User: The target is a helix-turn-helix domain-containing protein from Alphaproteobacteria, and the site mixes acidic side chains with exposed leucine, tryptophan and methionine. How does a nanobody cover the greasy parts without stranding those charges away from water?

Target sequence: MDAALATDPPKPDRRFLDTDAAADYLGLSPRTLQKHRVYGGGPPFRKFGRRVLYALDDLDRWADARMCDGMATEGKG

Starting nanobody (VHH): QLQLVESGGGLVQAGGSMRLSCAASRNIAHLRMGWHRQAPGKQRELVAKIIYDRPSYADSVKGRFTISRDNTKNTVYLQMNSLKVEDTAVYYCAALDLELEAVYWGQGTQVTVSS

Predicted starting complex, target first:
Amino acid sequence: MDAALATDPPKPDRRFLDTDAAADYLGLSPRTLQKHRVYGGGPPFRKFGRRVLYALDDLDRWADARMCDGMATEGKG
Amino acid sequence: QLQLVESGGGLVQAGGSMRLSCAASRNIAHLRMGWHRQAPGKQRELVAKIIYDRPSYADSVKGRFTISRDNTKNTVYLQMNSLKVEDTAVYYCAALDLELEAVYWGQGTQVTVSS
Repeated sequence: MDAALATDPPKPDRRFLDTDAAADYLGLSPRTLQKHRVYGGGPPFRKFGRRVLYALDDLDRWADARMCDGMATEGKG
Repeated sequence: QLQLVESGGGLVQAGGSMRLSCAASRNIAHLRMGWHRQAPGKQRELVAKIIYDRPSYADSVKGRFTISRDNTKNTVYLQMNSLKVEDTAVYYCAALDLELEAVYWGQGTQVTVSS
């Protein structure tokens, strides 16, 4: 609960992505990712000041969870 | 709809190499692609994944397996080196379309590693 304080700013070769880059990384439109922030169900995000950033490994974990849950949708499409 | 067809499996001796292919029926450049495997009596497990040109691997295969993609052929590959008997499984290609919230699976290809 206590948190890992995110005290270091993102760097140019960073492990954090802004909304547009995170959406591209996931294969989503930025609009879809923004909707997830408002309505839930999306990957975790963090704030550094006014900026919303996504950790790369959080994006991977979120996407991987969708893949595992997709075992229940086997045979669709 | 997206169809995935795996090929390249078969019998190989331990220490050997094998390359699996996953041919997709349409463009997969924006999809998260992966290889999973399922040994008899075990749960299906992730082996490797790739989005664009960024691969990631399960610890059990890191350094031995390489996932790659050829965009001109809509094909994903799994190069498997230094194979062990424990790598014996049915290998499945998978694609995740997060926009459509859809997962697509191939039918699988058997890999058997003999000692």

Advisor: The structures here are modeled, and every verdict on binding is a prediction drawn from them, with nothing measured. Numbering runs sequentially along each chain, not by an antibody scheme.

At the start, the binder's Arg32 in CDR1 and Lys49 in CDR2 form salt bridges with target Asp60 and Asp64, respectively. Its Ile51, Tyr52 and Arg54 gather around target Tyr25. CDR3 covers the nonpolar surface, with binder Leu96 against target Ala63, Arg66 and Met67, and binder Leu98 near target Trp62.

User: Can you tell me whether Y52K improves or worsens predicted binding?

Advisor: Neither; it looks neutral in the prediction. Binder Tyr52 rests against target Asp24 and Tyr25 and hydrogen-bonds to the Asp24 backbone. Lysine keeps the Tyr25 contact and forms a salt bridge with Asp24 instead, apparently an even trade. The starting sequence remains the working design.

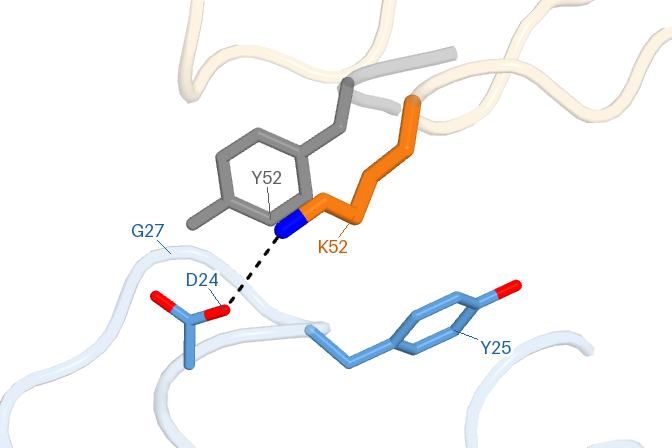
Y52K near target Asp24 and Tyr25, with the old side chain gray, the new one orange and target residues blue. Dashes in these pictures mark polar contacts in a single prediction; the text follows the consensus of the predictions, so the two can differ.

User: Is binding enhanced by the Y52N mutant?

Advisor: No, it is predicted to be diminished. The mutant has no reliable modeled placement, so its contacts are unknown. Asparagine may be too short to lie against target Tyr25 as both tyrosine and lysine do.

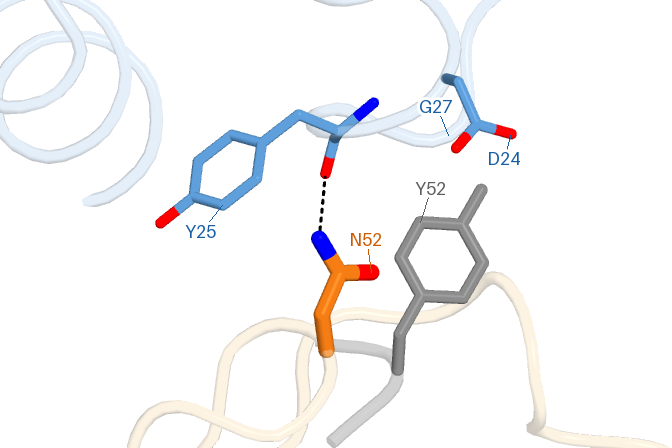
Y52N beside target Asp24, Tyr25 and Gly27.

User: Tell me what E99H does to affinity.

Advisor: It lowers predicted affinity. Glu99, in the binder's CDR3, touches target Leu28 and hydrogen-bonds to Thr32 and the backbone of Ser29. The histidine mutant cannot be placed with confidence, but a ring is plausibly a poor substitute for a carboxylate accepting those bonds.

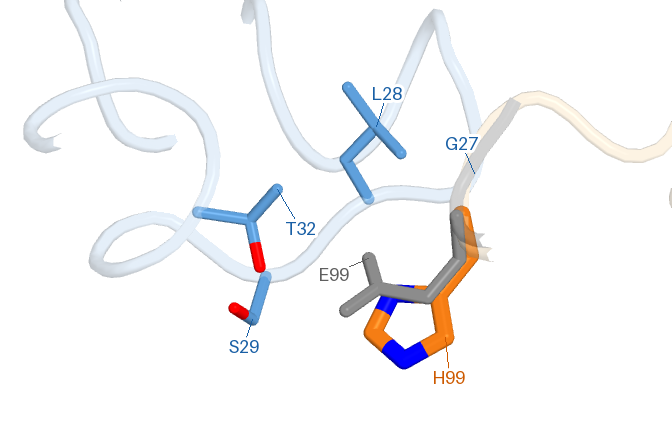
E99H with target Leu28, Ser29 and Thr32.

User: Would L98F be considered an affinity-maturing edit?

Advisor: No, it is expected to erode affinity. Binder Leu98 sits among target Leu26, Leu28, Trp62 and Arg66. Phenylalanine is also hydrophobic, so its larger, flat shape is the likely difficulty, although there is no trustworthy structure to confirm that.

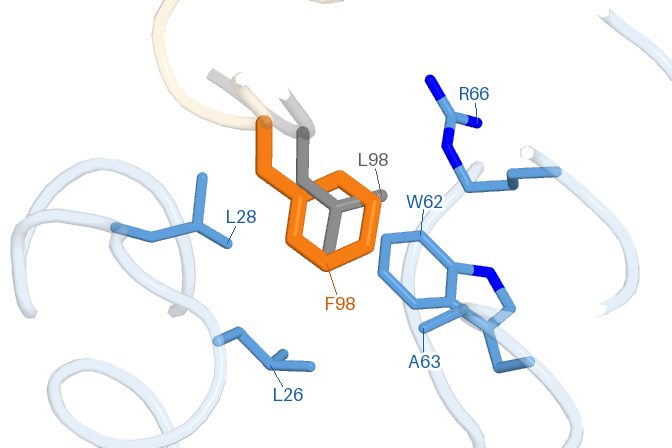
L98F among target Leu26, Leu28, Trp62 and Arg66.

User: I'm deciding whether to order Y52G. Does it bind better or worse than the working design?

Advisor: Worse; predicted binding drops. Glycine leaves no side chain to replace the binder tyrosine's packing against target Asp24 and Tyr25, and it may loosen CDR2. Both are inferences, since the mutant's position on the target is uncertain.

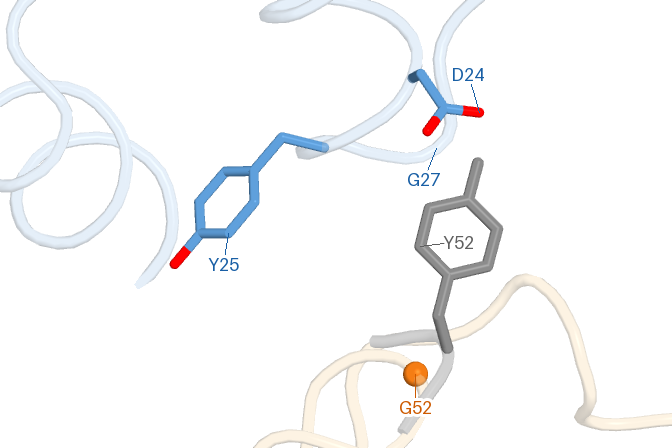
Y52G next to target Asp24, Tyr25 and Gly27.

User: Is R32F harmful or helpful to the complex?

Advisor: Harmful, by prediction. Binder Arg32 pairs with target Asp60 and leans on Ala63. No dependable arrangement emerges for phenylalanine, which cannot form the salt bridge and might put a bulky nonpolar ring beside the acid.

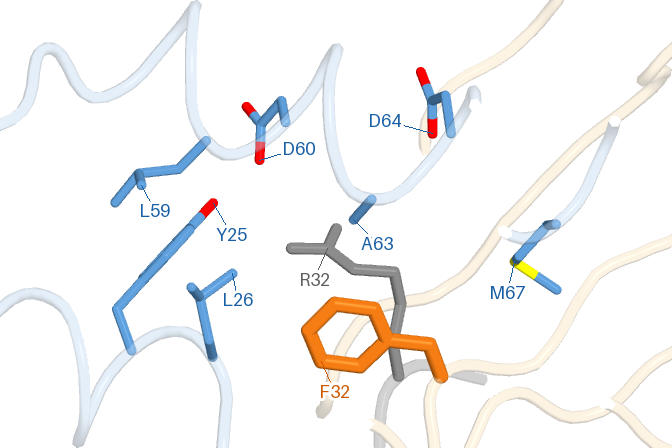
R32F facing target Asp60, Ala63 and Asp64.

User: Does E99D improve or worsen binding?

Advisor: It worsens computed binding. Aspartate keeps the charge but is one methylene shorter, so it may reach target Ser29 and Thr32 less comfortably. The model leaves its actual contacts unresolved.

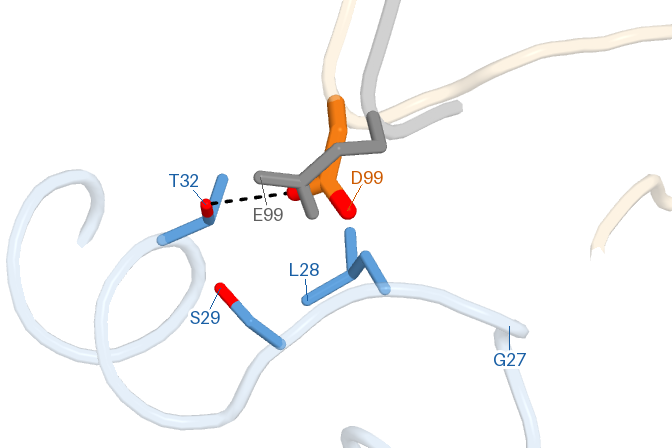
E99D near target Leu28, Ser29 and Thr32.

User: Is binding enhanced by R32P?

Advisor: Yes, it is predicted to be enhanced. Proline gives up the arginine's contacts with target Asp60 and Ala63 and only grazes Leu26 and Met67. However, the binder shifts: its Arg54 now pairs with target Asp60, and its framework Leu46 meets target Cys68. In exchange, binder Tyr52 loses its bond to the target Asp24 backbone, and binder Ala94 and Val103 leave target Met67.

The benefit probably comes from this reseating. Removing arginine is not enough, given the phenylalanine result, so proline's compactness or rigidity may matter. R32P is carried into the working design.

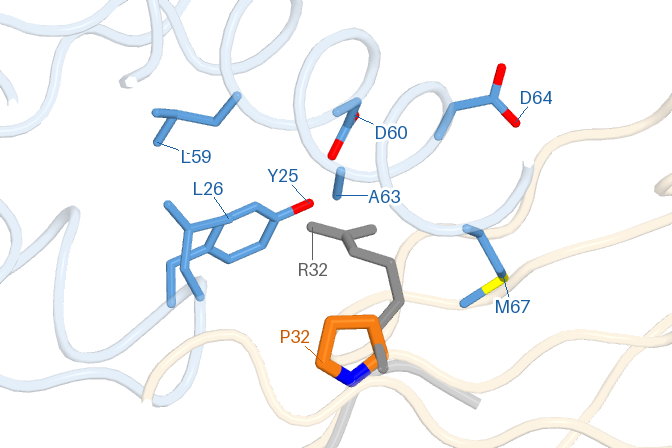
R32P with target Leu26, Asp60, Ala63 and Met67.

User: On that background, what does R54L do to affinity?

Advisor: It lowers modeled affinity. Binder Arg54 now forms salt bridges with target Asp57 and Asp60, hydrogen-bonds to Tyr25, and lies against Tyr25 and Leu56. Leucine, whose placement is unclear, would remove a possible repulsion from nearby target Arg15, but losing the polar bonds seems to cost more.

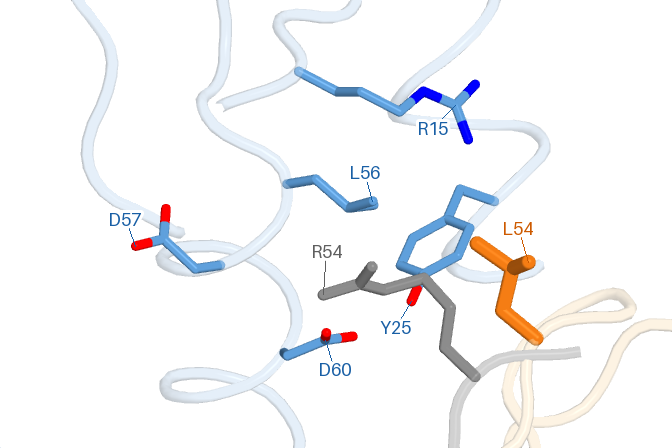
R54L amid target Arg15, Tyr25, Asp57 and Asp60.

User: Would R54G count as affinity maturation?

Advisor: No, it erodes predicted affinity severely, and no convincing complex emerges. Glycine forfeits the same polar bonds as leucine and also offers no side chain to target Tyr25 and Leu56, which may explain the larger loss.

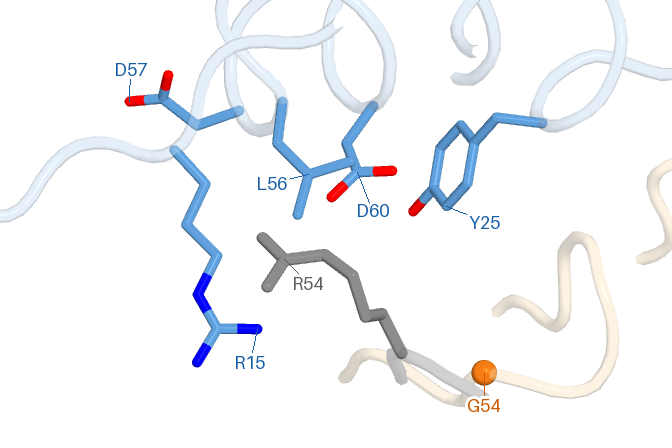
R54G beside target Tyr25, Leu56, Asp57 and Asp60.

User: If I order L98W, should I expect better or worse binding than the working design?

Advisor: Far worse; predicted binding drops sharply. Binder Leu98 still nestles among target Leu26, Leu28, Trp62 and Arg66, whereas the tryptophan mutant finds no clear fit. Together with phenylalanine, this suggests a hollow with little room for aromatic rings.

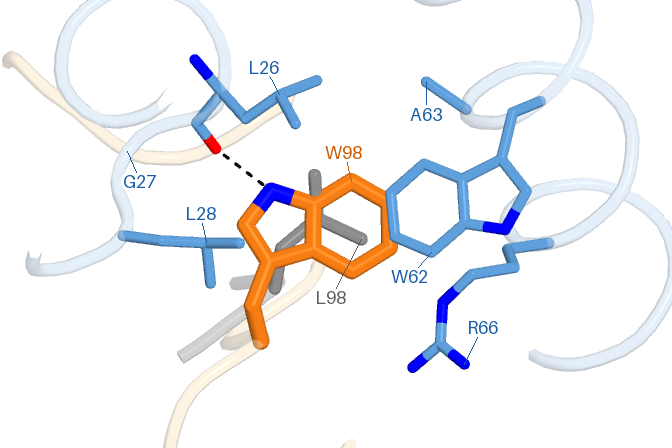
L98W with target Leu26, Leu28, Trp62 and Arg66.

User: Is I51E harmful or helpful?

Advisor: Very harmful to the modeled complex. Binder Ile51 touches target Tyr25 and Asp60 in the working design. Glutamate's contacts cannot be read reliably, but it would presumably replace nonpolar packing with a partly buried negative charge beside another acid.

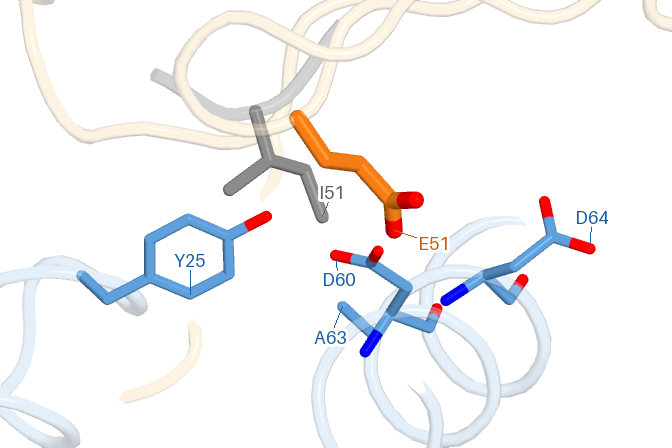
I51E near target Tyr25, Asp60 and Asp64.

User: With Pro32 in the binder, can you tell me whether E99D improves or worsens binding?

Advisor: It worsens predicted binding here too. This time aspartate can be placed: it keeps the hydrogen bonds to target Thr32 and the Ser29 backbone, and still touches Leu28. It loses glutamate's packing against Thr32, suggesting that length matters even when charge and hydrogen bonds survive.

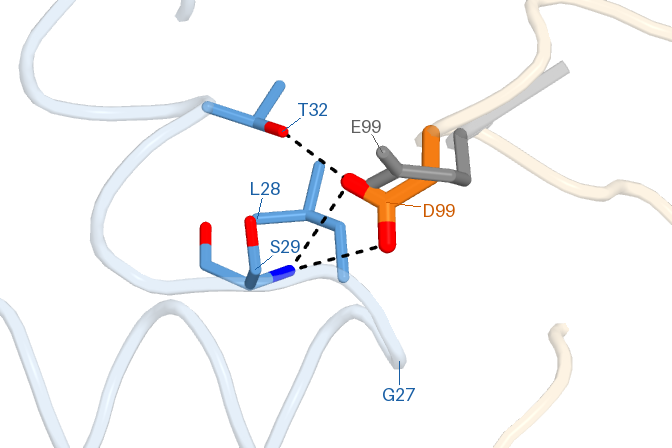
E99D alongside target Gly27, Leu28, Ser29 and Thr32.

User: Does the V103L mutant show enhanced binding?

Advisor: Yes, enhanced in the prediction. Val103, in the binder's CDR3, touches only target Gly70. Leucine keeps that contact and also reaches Met67, so its extra length probably buries more of the methionine's nonpolar surface. The working design becomes R32P+V103L.

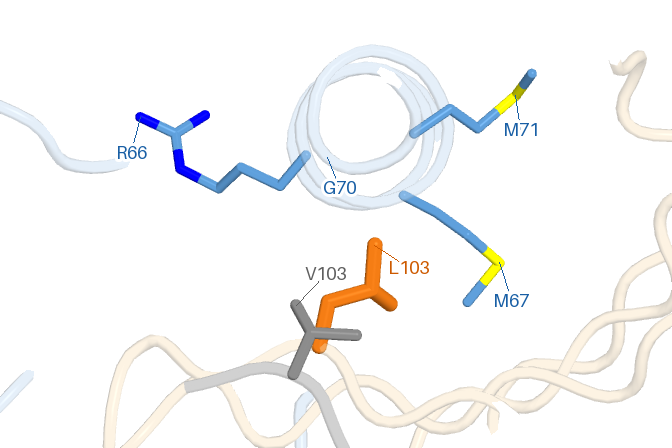
V103L next to target Met67 and Gly70.

User: Tell me what E99K does to affinity.

Advisor: It lowers computed affinity greatly. Lysine still touches target Leu28 but loses the Thr32 packing and the hydrogen bonds to Ser29 and Thr32. Elsewhere, binder Leu46 parts from target Met67. Lysine's charged amine cannot accept hydrogen bonds, which appears to be the job at this position.

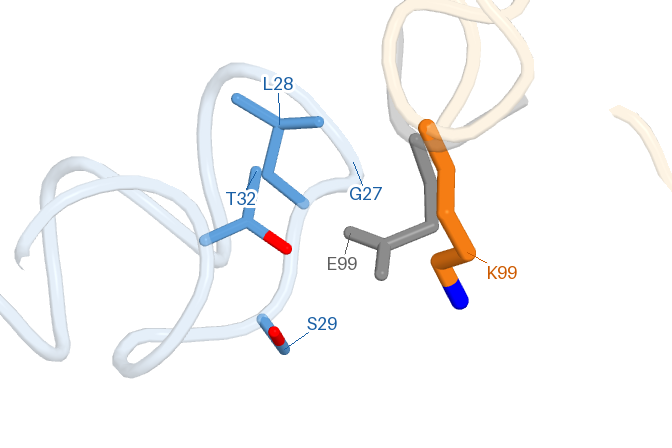
E99K facing target Leu28, Ser29 and Thr32.

User: Would L103Y be an affinity-maturing edit?

Advisor: No, it is predicted to erode affinity heavily. Tyrosine keeps target Gly70 but loses Met67. Other contacts go too: binder His36 with target Met67, binder Leu96 with target Ala63, and binder Glu99 with target Leu28. The rigid ring seems to unsettle packing well beyond its own position.

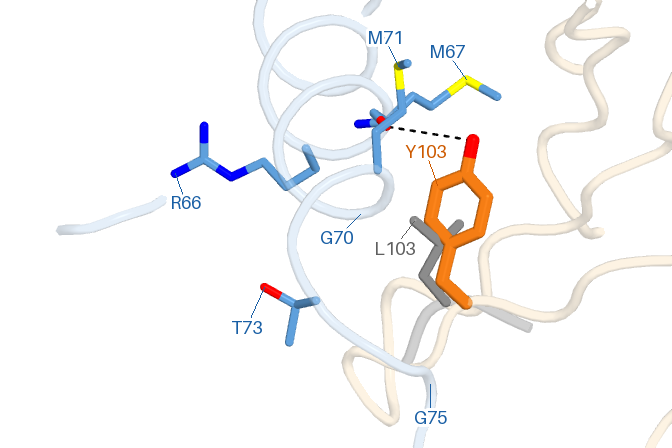
L103Y among target Arg66, Met67, Gly70 and Met71.

User: I'm considering ordering Y52K on top of R32P+V103L. Does it bind better or worse than the working design?

Advisor: Better; predicted binding improves. In this background, binder Tyr52 hydrogen-bonds to target Asp24 and touches Tyr25. Lysine lies against both, forms a salt bridge with Asp24 and hydrogen-bonds to its backbone. The binder also shifts, giving its Arg54 a salt bridge with target Asp13.

The same edit looks neutral in the starting design, so its value apparently depends on how the rest of the binder sits. Y52K joins the working design.

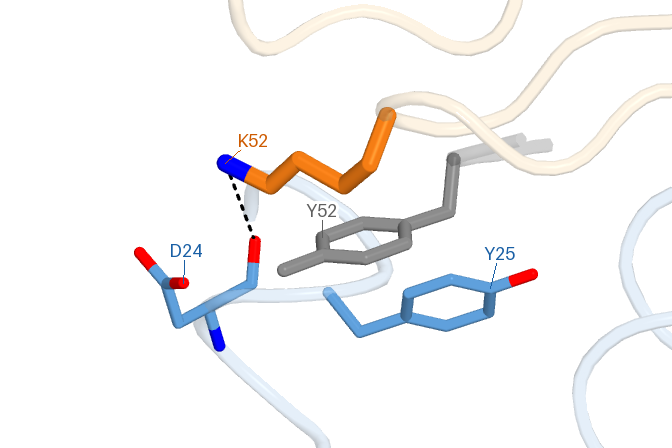
Y52K with target Asp24 and Tyr25.

User: Which design ranks highest overall?

Advisor: R32P+Y52K+V103L, which is predicted to bind far better than the start, with moderate confidence in its modeled interface.

Its sequence: QLQLVESGGGLVQAGGSMRLSCAASRNIAHLPMGWHRQAPGKQRELVAKIIKDRPSYADSVKGRFTISRDNTKNTVYLQMNSLKVEDTAVYYCAALDLELEALYWGQGTQVTVSS

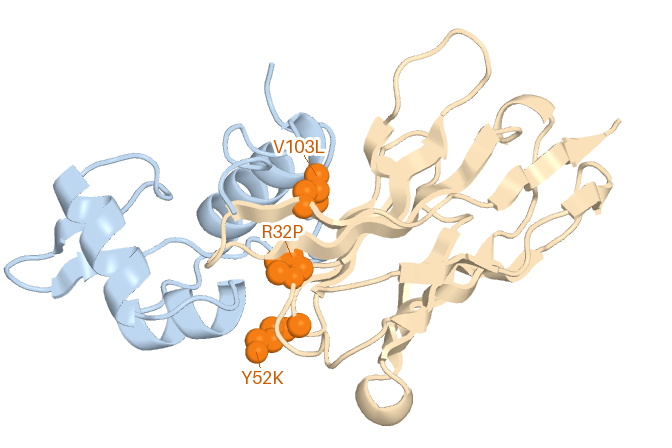
The whole final complex, with the target pale blue, the binder pale orange and the side chains of R32P+Y52K+V103L as orange spheres.

User: What does this target want from a binder?

Advisor: The predictions favor long, positive CDR2 side chains facing the target's acids. Binder Lys49 pairs with target Asp60 and Asp64, binder Lys52 with target Asp24, and binder Arg54 with target Asp13, Asp57 and Asp60. Among them, the binder's nonpolar Ile51 rests on target Tyr25. Proline is favored at binder position 32, probably for the seating it allows.

On the greasy surface, they favor leucines: binder Leu98 in the hollow by target Leu26, Leu28 and Trp62, and binder Leu46, Leu96 and Leu103 around target Met67, whose backbone hydrogen-bonds to binder His36. Binder Glu99 supplies an acceptor of suitable length for target Ser29 and Thr32. Binder positions 36, 46, 49 and 96 are never varied, so their roles rest on modeled contacts alone.

In the binder, the predictions disfavor the aromatic replacements tried at 32, 98 and 103, an acid at 51, asparagine or glycine at 52, leucine or glycine at 54, and aspartate, histidine or lysine at 99.